# Fitting an antibody to a LytR/CpsA/Psr C-terminal domain

How does an antibody cover a surface where oily side chains lie among charged ones? Burying leucine or phenylalanine is usually favorable, but taking water away from a neighboring glutamate or lysine has a cost unless a polar partner stands in. This is the problem posed by our target, a LytR/CpsA/Psr regulator C-terminal domain-containing protein from Cyanophyceae.

Target sequence: MIVMVSGSRCIQELPTPAIISLNKIIELEFKVILGDAPGVDNLVQQYLKSQGYQNVTVYYAMFNGNGKPRNSNGFKTVGVYGNYVDRDQQMCAIANYGLAIWDGKSRGTAANIQRVKRTKVIFA

Starting antibody Fv: VH: EVQLVQSGAEVKKPGASVKVSCKASGYISDFLRIHWVRQAPGQGLEWIGGIKPATGETIYRRKFQGRVTMTADTSTSTVYMELSSLRSEDTAVYYCARRRDIEISYWGQGTLVTVSS VL: DVQVTQSPSSLSASVGDRVTITCRSSQSLLIFDFIIVLSWYLHKPGKAPQLLIYEGSKRASGVPDRFSGSGSGTDFTLTISSLQPEDFATYYCMQGQLGPITFGQGTKVEIK

Backbone model:
């Protein structure tokens, strides 16, 4: 079971409902896929690392076949040829469920909510 | 395809220990827990505990804490369950099991452990 | 720990009968507002348990469509619409996706 975690870059701490949801993901042993951005992506990576959870893959964009993840926190990484939209589309295509921690404004998170039909949205 | 193959039947005396193995063939994920479940004659299914092979992390049902030890050898894709201080009520068929996704759908063939004087 | 309690503990039925087995959980098994973490198993002596239903209502591969699961939250039902000779077995509900795995006590379905 694959859960795509996404969220806004401007969020500086995970709200309690997000922590509760991540703990359920850990307990159910779901594979987590997420991006490399600051904000939610990095906060979720840090939380999962602090819990010793290793079933995590960080996706990053390889513009013109180039690139490194901005944040990976020691997790397995997958580079996606293209831009951030291409990366997000590839992640959404393989995800079974989504967890979005969203400021209600960021367009990237809004797009991912639309792409993954079964997504829990947590406003932060 | 995942197959779980268990070690053969065992006969033990009360007070002894038994160690049952479970070898995964085909694809295995080190992130998924291998569970142990038993059924004693005339009884229901009973979860004993589980182990994450990659980390060695274990969780045991409280009833078995102090008597059960689970270990993993990732180099051979094998997990072990050891039950000590055996009693006649530990006579059961012991199964290892694993998730496919949310559900447990991969089961070993079972190992009969008989505890008799 | 999450407790699951089955009813009845046993029943007698004839081939062709409709059979209903219930399972009640001490806590909600609905996660993320849309995932039910309850499964049903068939078990015969000398064989490994066989998965019938997962996620409360989804039929496992190769399971005949006379088997159905329903329910949400804490109350769940397994229904066998027309009992067949191979269906005389013990049935278990299970939750194992929220902490330690727990099985119901089992429901033995016997030939009348």
């Amino acid at each position: 079971m694959i859960v795509m975690v996404s969220g806004s870059r401007c969020i500086q701490e995970l709200p309690t409902p997000a922590i509760i949801s991540l703990n359920k993901i850990i307990e159910l042993e779901f594979k987590v896929i997420l991006g490399d951005a600051p904000g939610v992506d990095n906060l979720v990576q840090q939380y999962l690392k602090s819990q010793g959870y290793q079933n995590v893959t960080v996706y990053y964009a390889m513009f013109n076949g180039n690139g490194k993840p901005r944040n990976s926190n020691g997790f397995k990484t997958v580079g996606v040829y293209g831009n951030y939209v291409d990366r997000d589309q590839q992640m959404c295509a393989i995800a079974n469920y989504g967890l979005a921690i969203w400021d209600g404004k960021s367009r990237g998170t809004a797009a991912n909510i639309q792409r993954v039909k079964r997504t829990k949205v947590i406003f932060a | 395809e995942v197959q779980l193959v268990q070690s053969g039947a065992e006969v033990k005396k009360p007070g002894a220990s038994v160690k049952v193995s479970c070898k995964a063939s085909g694809y295995i994920s080190d992130f998924l827990r291998i569970h142990w479940v038993r059924q004693a004659p005339g009884q229901g299914l009973e979860w004993i505990g589980g182990i994450k092979p990659a980390t060695g992390e274990t969780i045991y049902r409280r009833k078995f804490q102090g008597r059960v030890t689970m270990t993993a050898d990732t180099s051979t894709s094998t997990v072990y369950m050891e039950l000590s201080s055996l009693r006649s009520e530990d006579t059961a068929v012991y199964y290892c099991a694993r998730r496919r996704d949310i559900e447990i759908s991969y089961w070993g063939q079972g190992t009969l452990v008989t505890v008799s004087s | 720990d999450v407790q699951v309690t089955q009813s009845p503990s046993s029943l007698s039925a004839s081939v062709g009968d409709r059979v209903t087995i219930t399972c009640r959980s001490s806590q909600s098994l609905l996660i993320f507002d849309f995932i039910i973490v309850l499964s049903w198993y068939l078990h015969k002596p000398g064989k490994a348990p066989q998965l019938l239903i997962y996620e409360g209502s989804k039929r496992a591969s190769g399971v005949p469509d006379r088997f159905s699961g329903s329910g949400s939250g804490t109350d769940f039902t397994l229904t066998i619409s027309s009992l067949q000779p191979e269906d005389f077995a013990t049935y278990y509900c299970m939750q194992g996706q929220l902490g330690p795995i727990t099985f119901g006590q089992g429901t033995k379905v016997e030939i009348k």

Numbering runs sequentially along each chain, without an antibody numbering scheme, and binder residues are marked VH or VL. Every structure and every effect on binding here comes from a computer model's assessment of the interface, and none is measured.

The target offers hydrophobic I25, L28, F30 and Y97, acidic E27 and E29, and basic K24, R118 and K120. Each variant is compared with the reference, the best design so far, beginning with the starting Fv.

## VH L32->N / VL F32->D

Problem: What happens when a hydrophobic residue in each of CDR-H1 and CDR-L1 turns polar?

Solution: Predicted binding is reduced, and the reference stays. VH L32 originally rests against target E29, and VL F32 against target S21, I25 and F30. The variant cannot be placed reliably on the target. A carboxylate probably suits that largely oily patch poorly, although either replacement could be responsible.

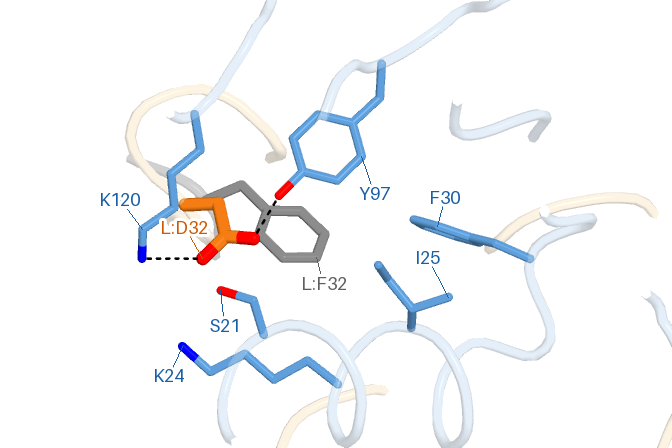
VL F32->D, with the old side chain gray, the new one orange, and target S21, K24, I25, F30, Y97 and K120 blue. In every panel, a dashed line is a polar contact in that particular model; the text counts only contacts that most of the models share.

## VL G99->R

Problem: How does arginine fare in place of a CDR-L3 glycine?

Solution: The variant outperforms the reference in silico and takes its place. Both residues only graze target E27, while VH D101 gains a contact with target M1. Positive charge near a glutamate may help, but the local contacts do not clearly explain the gain.

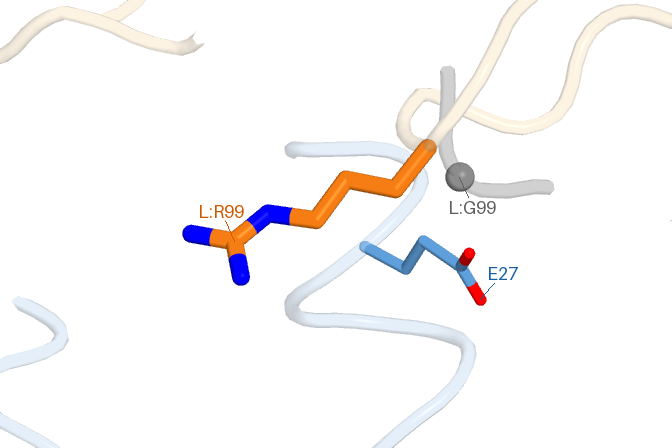
VL G99->R beside target E27.

## VH E57->R / VH R99->Y

Problem: Suppose CDR-H2 gains an arginine while CDR-H3 trades one for tyrosine. What follows?

Solution: This variant is predicted to bind more weakly and is dropped. VH R99 donates a hydrogen bond to the backbone of target L28, whereas tyrosine finds no lasting partner. VH position 57 has none in either form. VH F31 also loses target Q54 and N55, and VH K52 no longer lies against target E29. Losing arginine's long, flexible donor is a plausible cause, though the charge reversal may contribute.

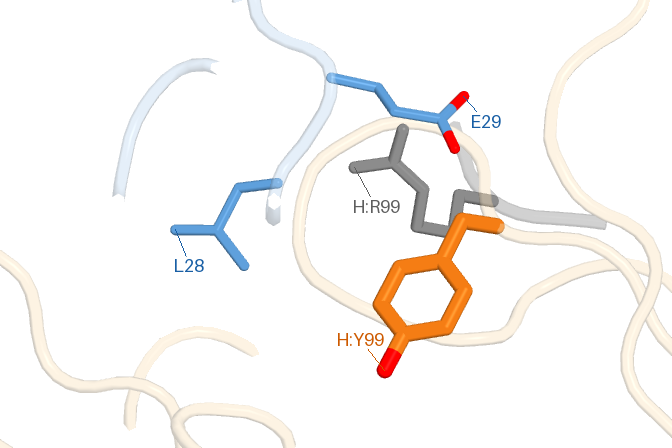
VH R99->Y near target L28 and E29.

## VH S29->N / VH K52->R

Problem: What do two conservative replacements in CDR-H1 and CDR-H2 do?

Solution: Predicted binding is unchanged, so neither is kept. VH K52 forms a salt bridge with target E29, while arginine merely brushes target I26, E29 and Y53. VH N29 makes a faint new contact with target N55. VH R33 settles against target E29, perhaps offsetting the lost bridge.

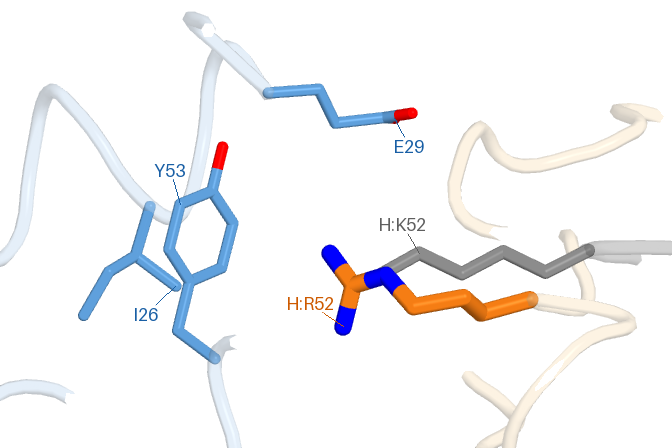
VH K52->R among target I26, E29 and Y53.

## VH K52->R

Problem: And what does this CDR-H2 arginine do alone?

Solution: It is predicted to be neutral, and the reference stands. The lysine's bridge to target E29 gives way to a glancing contact with target Y53. VH R33 exchanges its own bridge to E29 for close packing, and VH H35 gains a hydrogen bond to it. This glutamate seems to accept alternative partners.

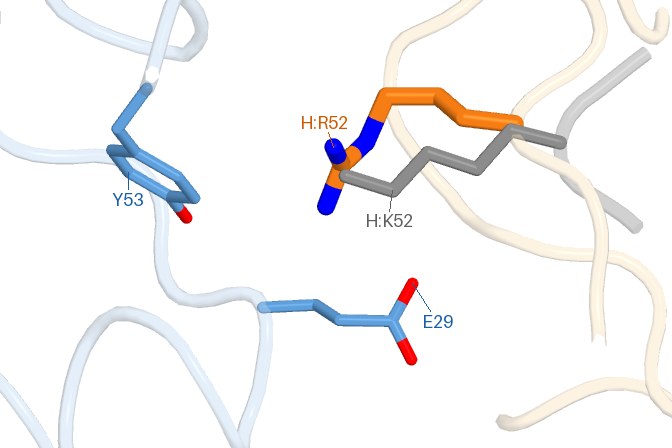
VH K52->R with target E29 and Y53.

## VH K52->R / VL K58->N

Problem: What if the same arginine comes with the removal of a CDR-L2 charge?

Solution: The variant ties with the reference in silico and is not adopted. VL K58 sits near the like-charged target R118, and asparagine removes that pairing without adding a contact. VH R52 lies against target Y53, VH R33 and H35 engage target E29, and VL F32 loses target F30. Any relief of repulsion appears small or offset.

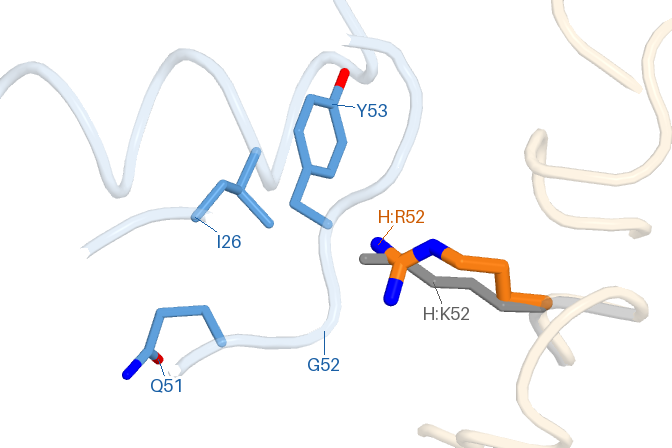
VH K52->R near target I26, Q51, G52 and Y53, with the old binder laid onto the new pose.

## VL F32->I / VL I35->E

Problem: In CDR-L1, a ring becomes a branched chain and an isoleucine becomes an acid. What should we expect?

Solution: Predicted binding is sharply reduced, and the pair is discarded. In the reference, VL F32 contacts target S21, K24, I25, F30 and K120, while VL I35 meets target F30 and Y97. No dependable bound arrangement emerges for the variant. Shrinking the ring and putting charge beside aromatic residues could each spoil this hydrophobic cluster.

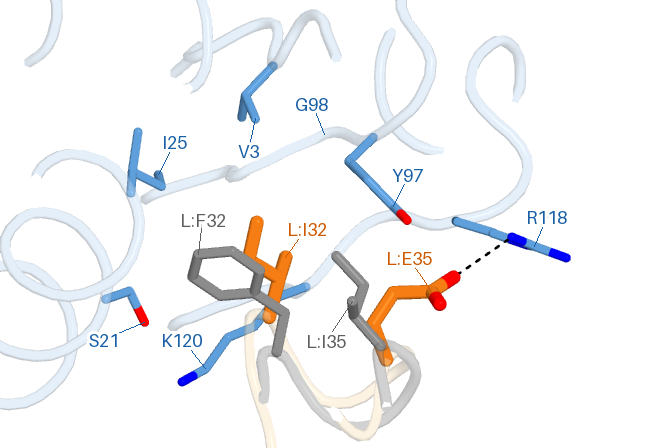
VL F32->I / VL I35->E amid target residues including S21, I25, Y97, R118 and K120.

## VL D33->W

Problem: What comes of giving CDR-L1 another aromatic ring in place of aspartate?

Solution: The replacement is predicted to be strongly deleterious, so aspartate remains. VL D33, bridged to target K120 in the starting design, touches it only lightly in the reference. With tryptophan, the complex is no longer modelled with confidence. So light a contact hardly explains the loss, but bulk may crowd the loop, or the negative charge may matter at a distance.

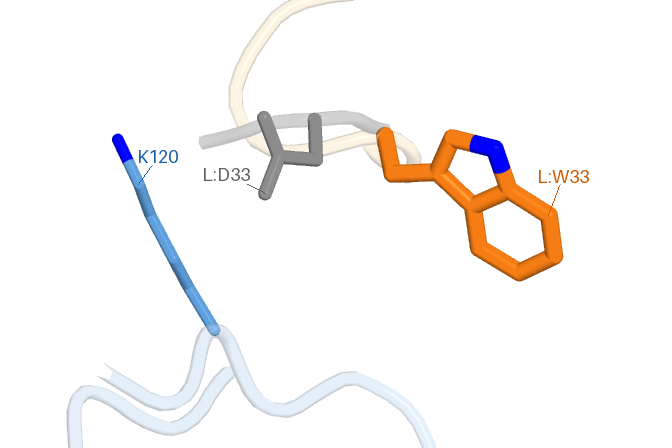
VL D33->W beside target K120.

## VH K52->G / VL L30->I

Problem: What if the CDR-H2 lysine loses its side chain while a CDR-L1 leucine becomes its isomer?

Solution: The variant is predicted to bind more tightly and becomes the reference. Glycine gives up the bridge to target E29, and VL position 30 has no persistent contact before or after. Elsewhere, VH R33 gains packing with target E29, VH T55 with target Q54, and VH R99 with target L28. Removing a long side chain may let its neighbors approach, although the two replacements' effects cannot be separated.

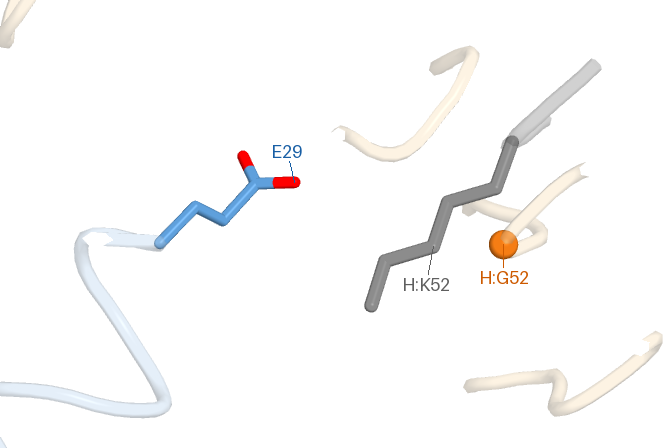
VH K52->G near target E29.

## VH S29->N / VL L98->D

Problem: How does the CDR-H1 asparagine fare alongside a new acid in CDR-L3?

Solution: Predicted binding is improved, and both replacements carry forward. VL L98 only skims target E27, whereas aspartate forms a salt bridge with K24 on a target helix. VH position 29 holds no regular contact in either form. The new charge pair is the likelier explanation, though it is not tested alone.

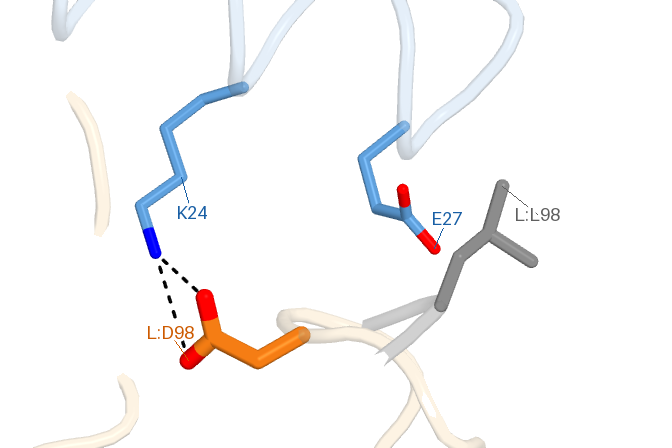
VL L98->D with target K24 and E27, the old binder overlaid on the new pose.

## VL I35->M

Problem: Does it matter if this CDR-L1 side chain is flexible and unbranched?

Solution: Methionine is predicted to be neutral, and isoleucine stays. Both lie against target F30 and Y97, consistent with a patch that accepts different nonpolar shapes. VH R33 gains a salt bridge to target E29, while VL F34 loses a backbone hydrogen bond to target R118.

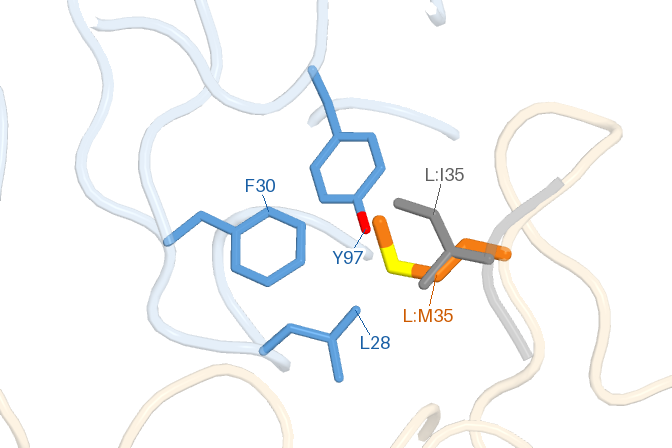
VL I35->M near target L28, F30 and Y97.

## VH L32->I

Problem: What is the effect of moving a side-chain branch in CDR-H1?

Solution: Predicted binding holds level, leaving the reference in place. Leucine and isoleucine both rest against target E29, which suggests that this contact is indifferent to the branch point.

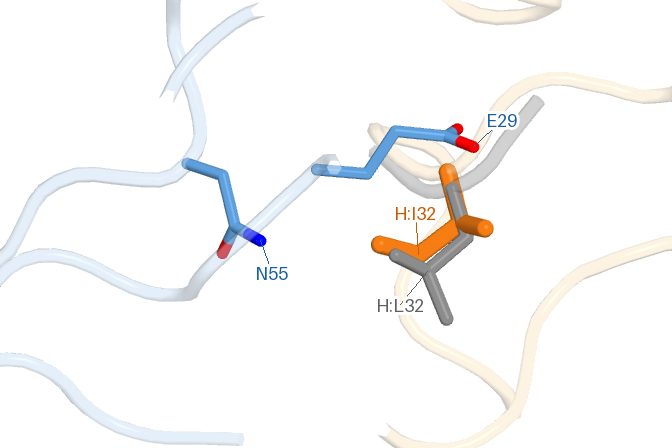
VH L32->I with target E29 and N55.

## VL R99->Q

Problem: What happens when the CDR-L3 arginine becomes an uncharged amide?

Solution: The variant matches the reference in silico, and arginine is retained. By now VL R99 forms a salt bridge with target E27, which glutamine scarcely reaches. VL Q97 gains a backbone hydrogen bond to target K24, VL D98 comes near the like-charged target E27, and VH D101 loses target M1. The bridge appears dispensable, so arginine's earlier advantage over glycine may not rest on charge.

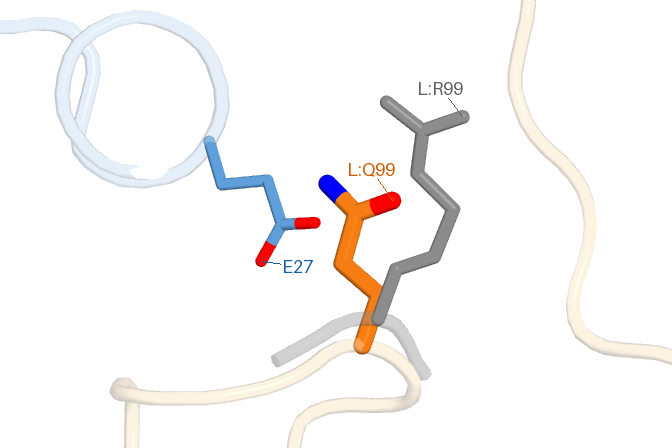
VL R99->Q beside target E27.

## VH R99->V / VL D33->E

Problem: What if the CDR-H3 arginine shrinks to valine while the CDR-L1 acid grows by a carbon?

Solution: The pair underperforms in silico and is set aside. VH R99 lies along target L28 and E29 and bridges to the latter, and valine keeps none of this. Either acid at VL position 33 just grazes target K120. Contacts shift elsewhere too: VL I31 leaves target K24 and L28, while VL F32 and Q97 pick up K24. As with tyrosine, losing arginine is the probable cause, but again it is not isolated.

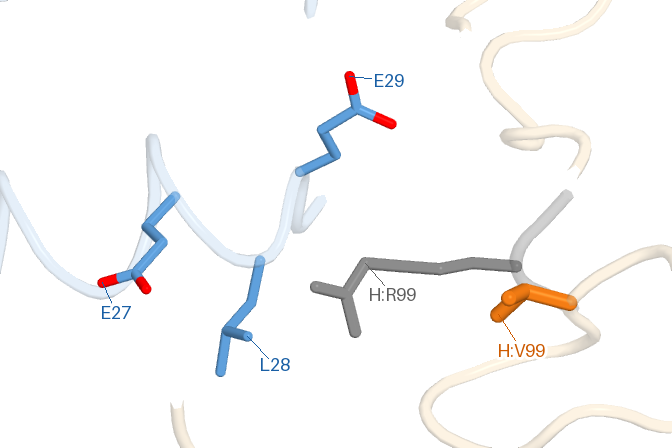
VH R99->V near target E27, L28 and E29.

## VL I35->L

Problem: How does leucine compare with isoleucine at this CDR-L1 position?

Solution: The replacement is predicted to be beneficial and gives a new reference. Its partners remain target F30 and Y97, so the contacts alone do not explain the gain. With its branch farther from the backbone, leucine may fit these rings better than isoleucine while being less flexible than methionine.

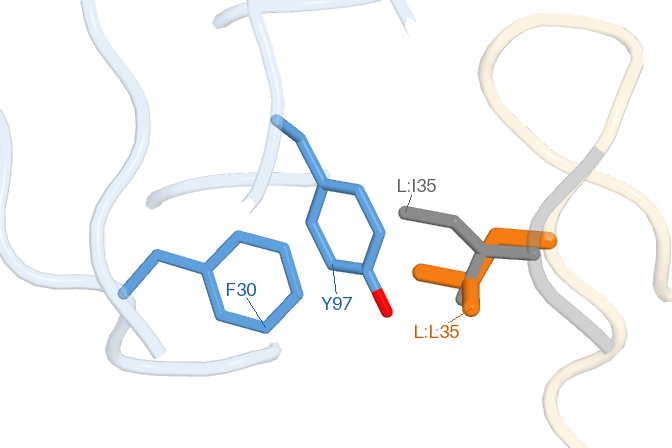
VL I35->L against target F30 and Y97.

## What this target wants from a binder

The best design overall carries VH S29->N / VH K52->G / VL L30->I / VL I35->L / VL L98->D / VL G99->R. It far outperforms the start in silico, and its interface is modelled with moderate confidence.

Final sequence: VH: EVQLVQSGAEVKKPGASVKVSCKASGYINDFLRIHWVRQAPGQGLEWIGGIGPATGETIYRRKFQGRVTMTADTSTSTVYMELSSLRSEDTAVYYCARRRDIEISYWGQGTLVTVSS VL: DVQVTQSPSSLSASVGDRVTITCRSSQSLIIFDFLIVLSWYLHKPGKAPQLLIYEGSKRASGVPDRFSGSGSGTDFTLTISSLQPEDFATYYCMQGQDRPITFGQGTKVEIK

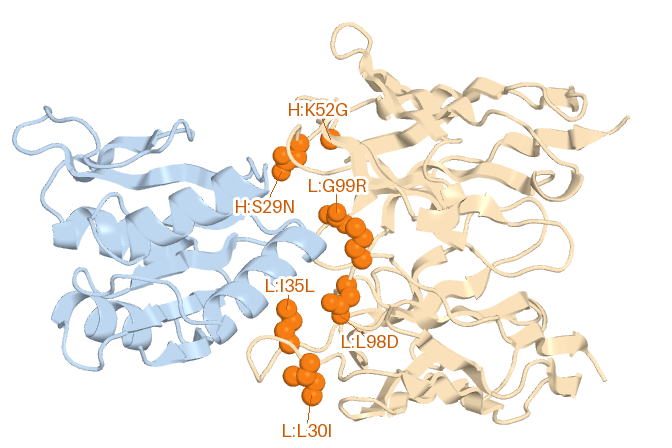
The final complex, with the target pale blue, the binder pale orange and the changed side chains as orange spheres.

The predictions favor a hydrophobic CDR-L1 face: VL F32 against target I25 and F30, VL F34 against target Y97, R118 and T119, and leucine at VL position 35 against target F30 and Y97. Among them, a small acid at VL position 33 pairs with target K120.

Around that face, they favor polar partners. Aspartate at VL position 98 meets target K24, and arginine or glutamine at VL position 99 lies near target E27. VH R99, supported by VH R33 and H35, engages target E29, and VH position 52 can do without a side chain.

The predictions argue against acids at VL positions 32 and 35, tryptophan at VL position 33, and giving up VH R99. Only the tryptophan is tested alone, so the other cautions are inferences from paired replacements.